The target is bacillithiol system protein YtxJ from Carboxydocella.

Target sequence: MGKFIDVMQVEELEEILRQGGKKLFFKHSATCPISARAHQEVEQWLAERGPEQVVYRIVVQAARPVSNRLAEVSGVAHASPQVLWLDGTSPLWHTSHGQITRANLQAHIN

Starting nanobody, numbered sequentially along the chain: EVQLVESGGGQVETGGSLRLSCQASGSFEEIFKFAWFRQRPGKEREFVATIISLYNLVTYGSSVKGRFTISRDNAKSTVYLQMNSLKPEDTAVYYCYANYSIASSWGQGTQVTVSS

The predicted pose of the binder on its target:
Amino acid sequence: MGKFIDVMQVEELEEILRQGGKKLFFKHSATCPISARAHQEVEQWLAERGPEQVVYRIVVQAARPVSNRLAEVSGVAHASPQVLWLDGTSPLWHTSHGQITRANLQAHIN
Amino acid sequence: EVQLVESGGGQVETGGSLRLSCQASGSFEEIFKFAWFRQRPGKEREFVATIISLYNLVTYGSSVKGRFTISRDNAKSTVYLQMNSLKPEDTAVYYCYANYSIASSWGQGTQVTVSS
């Protein structure tokens, strides 16, 4: 099964992005029911993926600077919940709110 | 559930060194991120260092970079923080953090006191 890695500091985000390659980010709002449902969808998807699958999780209330920096470098306007599939800083795909589903993750993340 | 136990704290003079350890135990397949945070008197908890084993990624807070080194021993499920050139400003409770599967855990903390 895949895993979440919490990104809690801008320095962590910048080092992750410097590695290059395709990275999957999930902005999560701990107090929002829509975000809770999106989180469950990502969990269900991760359960079906191999152990190398990573989702970089940003809990917005606890890591606002990370969320802001991700929007800045990617050019994708902030949303919460939000999924961003990036190659380096270039967005390959992103979606938000009710469109964050197991099916959409399966269709776009390879 | 993962339990984290810090050790190695204590009192040391300015310019001295300490090595903190944090051992993980309990039910887990793999811990893929360890981190150290600290809380100085009257301050918010602040980031010190992280090691993400999946990508061998190591990151430091600006106030400790060059002086502190994070490392891990996977066989012992243990993370270390080597603290050199200690300053009175490093006086804090140091907390271990671990990220595993879809969950995370914090340790209870260990006190580091740097005297002038």
């Amino acid at each position: 099964m895949g895993k979440f890695i919490d990104v809690m500091q801008v320095e962590e985000l910048e080092e992750i992005l410097r590695q290059g390659g395709k990275k999957l980010f999930f902005k999560h709002s701990a107090t929002c029911p829509i975000s809770a449902r999106a989180h469950q969808e990502v969990e269900q998807w991760l359960a079906e993926r191999g152990p190398e699958q990573v989702v970089y999780r940003i809990v917005v209330q606890a890591a606002r600077p990370v969320s802001n920096r991700l929007a800045e470098v990617s050019g994708v306007a902030h949303a919460s919940p939000q999924v961003l599939w990036l190659d380096g800083t270039s967005p390959l795909w992103h979606t938000s709110h009710g469109q964050i589903t197991r099916a959409n993750l399966q269709a776009h993340i390879n | 559930e993962v339990q984290l136990v810090e050790s190695g704290g204590g009192q040391v003079e300015t310019g001295g060194s300490l090595r903190l350890s944090c051992q993980a135990s309990g039910s887990f397949e793999e811990i893929f991120k360890f981190a150290w945070f600290r809380q100085r008197p009257g301050k918010e908890r602040e980031f010190v260092a992280t090691i993400i084993s999946l990508y061998n990624l190591v990151t430091y807070g600006s106030s400790v970079k060059g002086r502190f080194t994070i490392s891990r021993d996977n066989a012992k499920s243990t993370v270390y923080l080597q603290m050199n050139s200690l300053k009175p400003e490093d006086t804090a409770v140091y907390y271990c953090y671990a990220n595993y599967s879809i969950a995370s855990s914090w340790g209870q903390g260990t006190q580091v006191t740097v005297s002038s």

Every structure and binding effect here is computed, not measured.

## Position 54

Does L54V reduce the binder's affinity for the target? No, predicted affinity seems steady. Leu54, in CDR2, only grazes the target's Lys3, Ile5 and Val54. The shorter valine rests against Ile5, and a few contacts appear elsewhere, to no clear benefit. The starting design remains the parent.

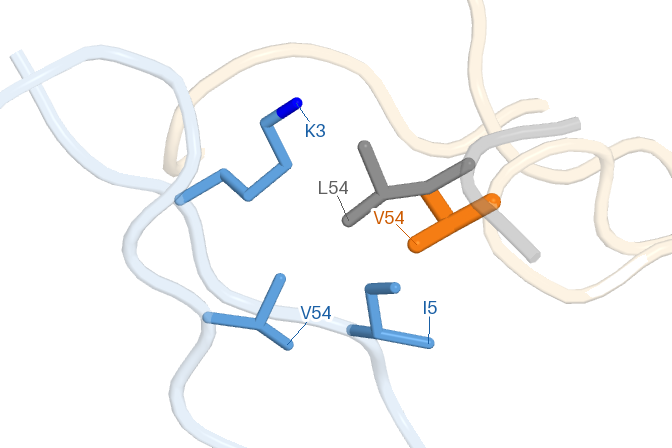
L54V near the target's Lys3, Ile5 and Val54, with the old side chain gray, the new one orange and target residues blue. Only one of the repeated predictions is pictured each time, with dashes for its possible hydrogen bonds; the text counts only contacts that most of the models share.

## Positions 101 and 102

How does the S101D, I102D mutant bind compared with the parent? It is predicted to bind far more weakly, and no reliable pose emerges. In the parent's CDR3, Ser101 hydrogen-bonds backbone to backbone with the target's Phe4, and Ile102 lies against that residue. Aspartates probably suit this nonpolar neighbor poorly, though either could be responsible. Both are dropped.

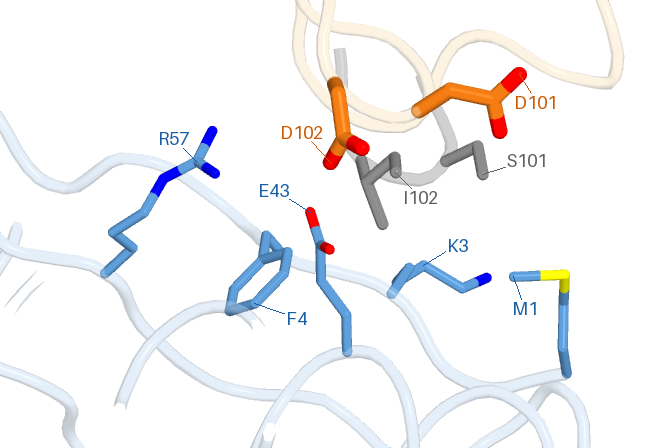
S101D and I102D with the target's Lys3, Phe4, Glu43 and Arg57.

## Position 52

What would you expect from I52Y? Expect weaker binding, likely. Ile52 in CDR2 packs against Ile5 on a target strand, a pairing of two aliphatic side chains. Tyrosine leaves the pose uncertain, perhaps because its ring is too bulky here. Isoleucine stays.

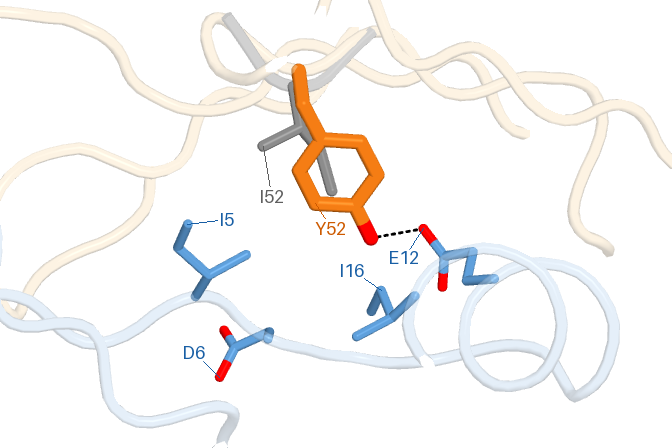
I52Y among the target's Ile5, Asp6, Glu12 and Ile16.

## Positions 34 and 55

Do F34V and Y55N lower affinity? No, predicted affinity rises. Position 34 in CDR1 has no lasting target contact with either residue. In CDR2, Tyr55 leans on the target's Val54, whereas Asn55 hydrogen-bonds to the helical Gln19 through both backbone and side chain. The binder's Lys33 and Asn99 also gain contacts. The amide pairing may help, but neither substitution is tried alone. This mutant becomes the parent.

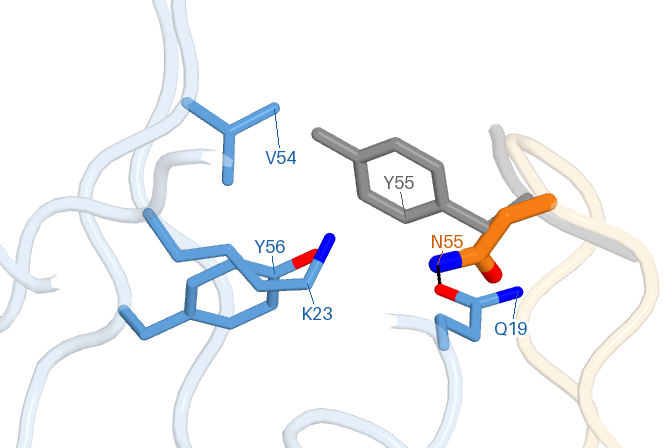
Y55N with the target's Gln19, Lys23, Val54 and Tyr56.

## Positions 50, 52 and 54

How does the T50E, I52P, L54I mutant compare with the parent? Its modelled binding is much weaker, with no dependable pose. Thr50 touches and hydrogen-bonds to the target's Glu12, so glutamate would bring like charges together. Proline may distort CDR2 where Ile52 meets the target's Ile5, while Leu54 has little contact to lose. The trio is discarded.

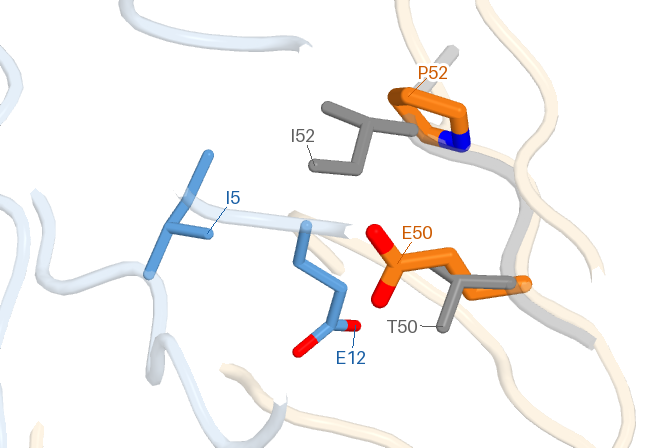
T50E and I52P overlaid on the parent's pose, beside the target's Ile5 and Glu12.

## Position 54 again

What would you expect from L54I alone? Expect stronger binding, probably. Leucine only brushes the target's Ile5 and Val54, but isoleucine settles against its Lys3, and the binder's Trp106 gains contact with the target's Met8. Valine was neutral in an earlier parent, so branching near the backbone may need isoleucine's extra reach. L54I is carried forward, which also points to T50E or I52P as the previous mutant's problem.

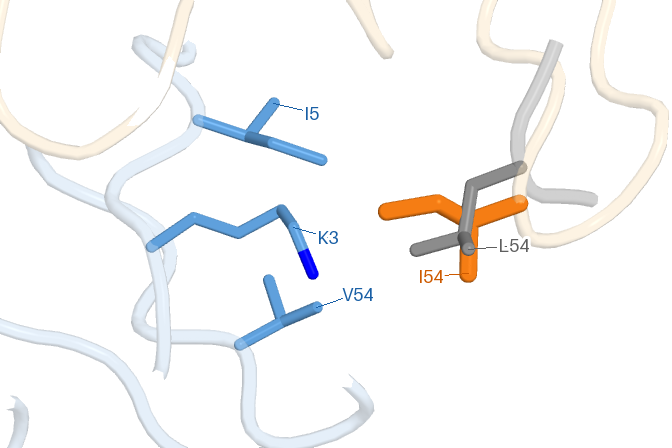
L54I beside the target's Lys3, Ile5 and Val54.

## Position 99

Does N99Q reduce affinity? Yes, computed affinity falls sharply. Asn99 in CDR3 touches the target's Ile5 and hydrogen-bonds to both backbone and side chain of Asp6. Glutamine keeps those bonds but leaves Ile5. The binder also loses hydrogen bonds from Tyr97 to Asp6 and from Ser101 to Phe4, and Lys33's contact with Ile5. In this parent, the longer amide may unsettle its neighbors. It is not kept.

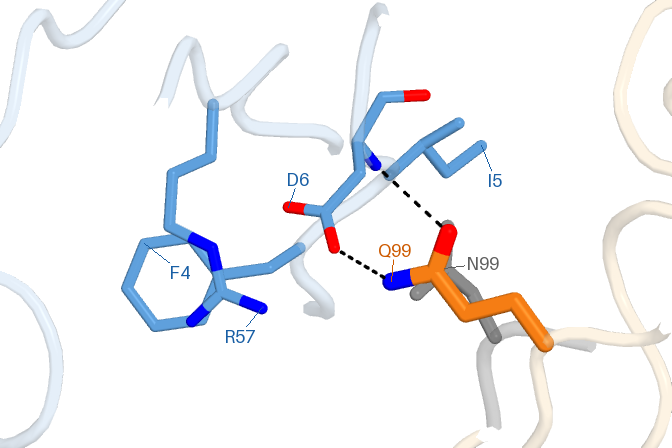
N99Q with the target's Phe4, Ile5, Asp6 and Arg57.

## Positions 32, 99 and 104

How does the F32L, N99Q, S104T mutant bind relative to the parent? It is predicted to bind more tightly. In CDR1, Phe32 packs against the target's Lys3, while Leu32 reaches Ile5 too. Gln99 holds Asp6 and now also bonds to the target's Phe4 backbone. Ser104 skims Asp6, and Thr104 makes no stable contact. Since N99Q alone fares badly, F32L, S104T or both apparently change how it fits. All three enter the parent.

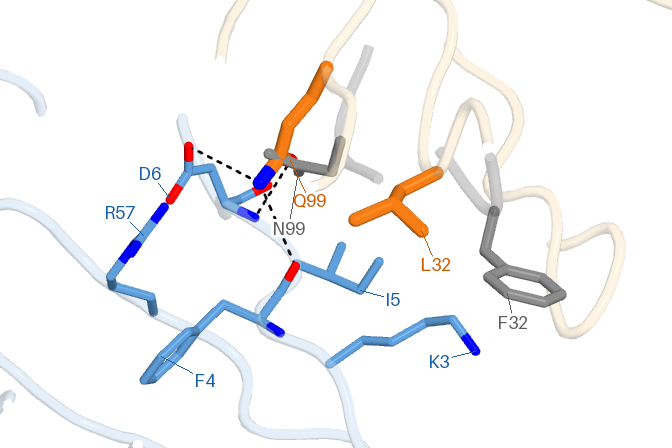
F32L and N99Q along the target's Lys3, Phe4, Ile5 and Asp6.

## Positions 30, 52 and 57

What would you expect from E30K, I52Y and L57R together? Expect far weaker binding, with no trustworthy pose. E30K turns a CDR1 salt bridge with the target's Lys3 into a likely repulsion. I52Y, against the target's Ile5, was already unfavorable alone. L57R puts a charge where CDR2 covers the helical Glu15, Ile16 and Gln19. Any could contribute, and none is retained.

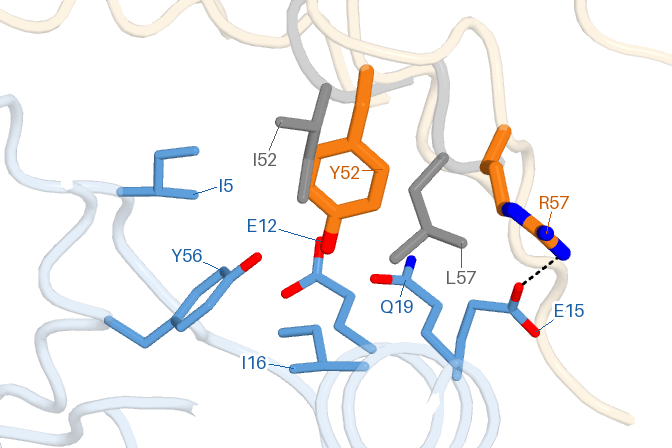
I52Y and L57R near the target's Ile5, Glu15, Ile16 and Gln19.

## Positions 33 and 59

Do K33R and T59P weaken binding? Yes, predicted affinity drops steeply. Lys33 in CDR1 forms a salt bridge with the target's Glu12 and a hydrogen bond to its Asp6 backbone. Arginine keeps the bridge and touches Met8, but loses the backbone bond. Pro59 contacts the target's Glu11, Glu12 and Glu15, as Thr59 does. The lost bond or proline's rigidity might be responsible. The parent stands.

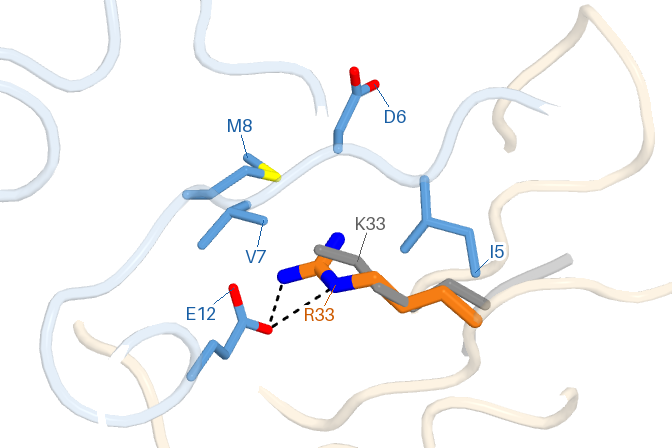
K33R with the target's Ile5, Asp6, Met8 and Glu12.

## Position 28

How does the F28W mutant compare with the parent? It is predicted to bind about equally well. Neither ring makes steady contact with the target from this CDR1 position, so the added bulk apparently offers nothing. Phe28 stays.

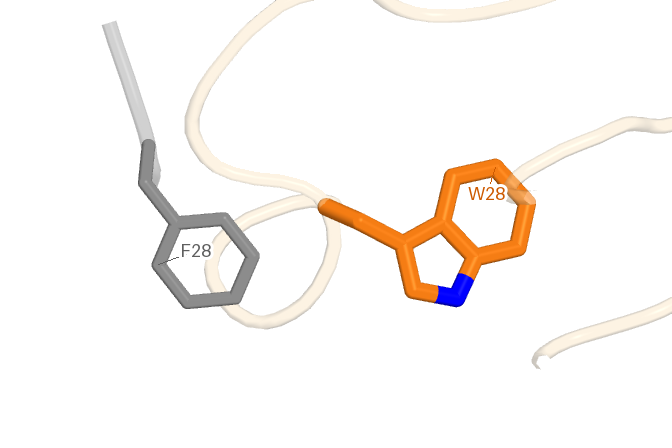
F28W with the parent laid onto the new pose and no target residue close enough to draw.

## Positions 52 and 97

What would you expect from I52L with Y97F? Expect roughly unchanged binding. Leu52 only grazes the target's Ile5, where isoleucine packs against it. In CDR3, Phe97 rests on the target's Met8 just as Tyr97 does, suggesting that the hydroxyl is dispensable in this parent. The pair is not adopted.

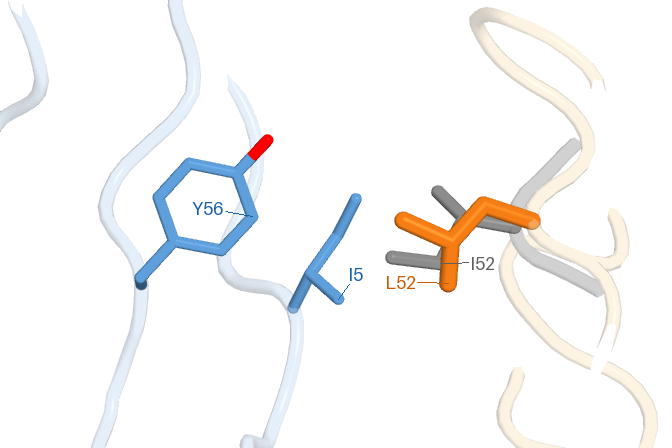
I52L beside the target's Ile5 and Tyr56.

## Positions 50 and 59

Do T50L and T59N reduce affinity? Yes, modelled affinity falls a long way, and the pose becomes unreliable. Both threonines face the target's acidic helix, Thr50 at Glu12 and Thr59 at Glu11, Glu12 and Glu15. Their compact, partly polar side chains may fit where these replacements cannot, though neither position is tested alone. Both threonines remain.

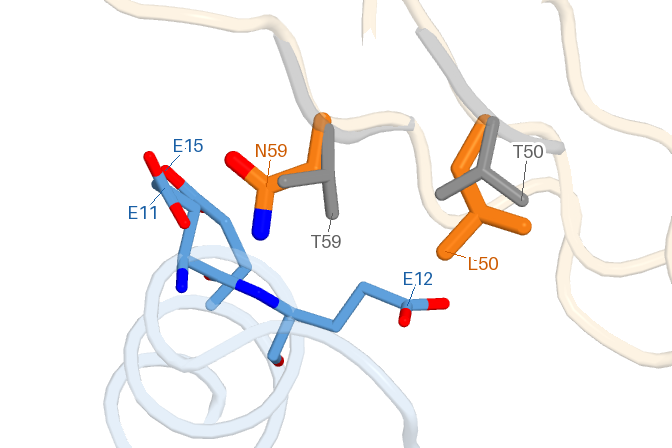
T50L and T59N overlaid on the parent's pose, facing the target's Glu11, Glu12 and Glu15.

## Positions 100 and 103

How does the Y100L, A103G mutant bind compared with the parent? It is predicted to bind more tightly. Neither CDR3 position holds a steady target contact before or after, so contacts do not explain the gain. A change in loop shape or flexibility is possible. Both substitutions join the parent.

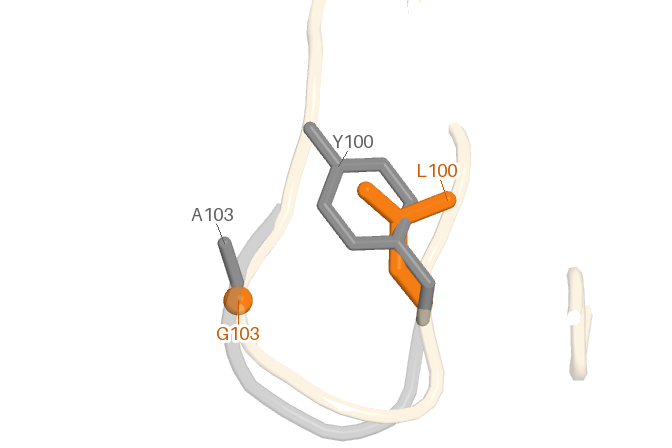
Y100L and A103G, with no target residue near enough to draw.

## Position 57

What would you expect from L57K? Expect much weaker binding, with no convincing pose. Leu57 lies across the target's Glu15, Ile16 and Gln19. The glutamate might seem to invite a positive charge, but this result, like the earlier mutant containing arginine, suggests that nonpolar packing around Ile16 matters more. Leucine stays.

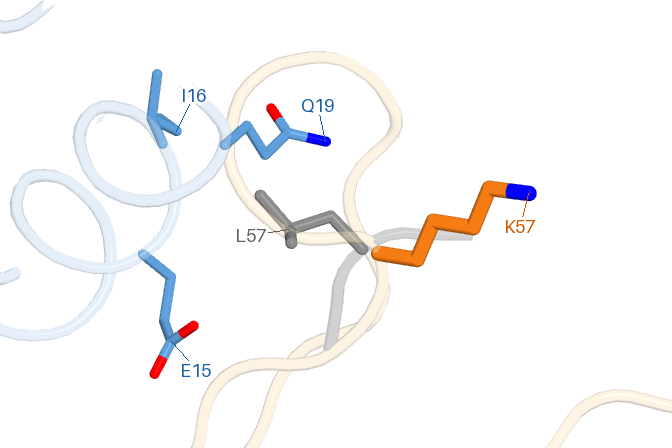
L57K overlaid on the parent's pose, beside the target's Glu15, Ile16 and Gln19.

## Position 99 again

Does Q99E lower affinity? Yes, predicted affinity drops greatly, and no pose is well supported. Gln99 hydrogen-bonds to the target's Phe4 and Asp6 backbones and to the Asp6 side chain. Glutamate has nearly the same shape, but lacks the amide's hydrogen-bond donor and would probably repel Asp6. Glutamine is retained.

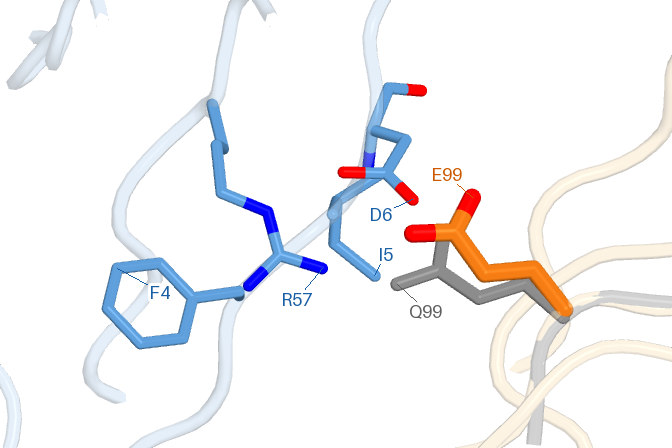
Q99E overlaid on the parent's pose, with the target's Phe4, Ile5, Asp6 and Arg57.

## What the target wants

The best design carries F32L, F34V, L54I, Y55N, N99Q, Y100L, A103G and S104T. It has a confidently modelled interface and is predicted to bind far better than the start.

Final sequence: EVQLVESGGGQVETGGSLRLSCQASGSFEEILKVAWFRQRPGKEREFVATIISINNLVTYGSSVKGRFTISRDNAKSTVYLQMNSLKPEDTAVYYCYAQLSIGTSWGQGTQVTVSS

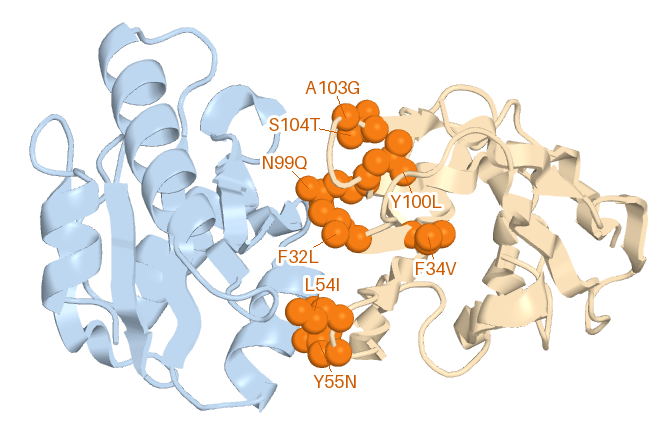
The final complex, with the target pale blue, the binder pale orange and side chains changed from the start as orange spheres.

Along the target's strand from Lys3 to Asp6, the predictions favor aliphatic packing from binder positions 32 and 52, a neutral amide at 99, and Glu30 opposite Lys3. Glutamine at 99 is favored only alongside F32L and S104T. Nearby, the binder's Ile54 meets the target's Glu52 and Val54, and aromatic residues at 97 and 47 cover Met8 and Gln9, respectively.

On the target's helix, the predictions favor the binder's Lys33 pairing with Glu12, compact threonines at 50 and 59, and nonpolar Leu57 over Ile16. They disfavor tyrosine at 52, positive charge at 57 and negative charge at 99. With less certainty, since these come only in combinations, they also argue against acids at 50, 101 and 102 and prolines at 52 and 59.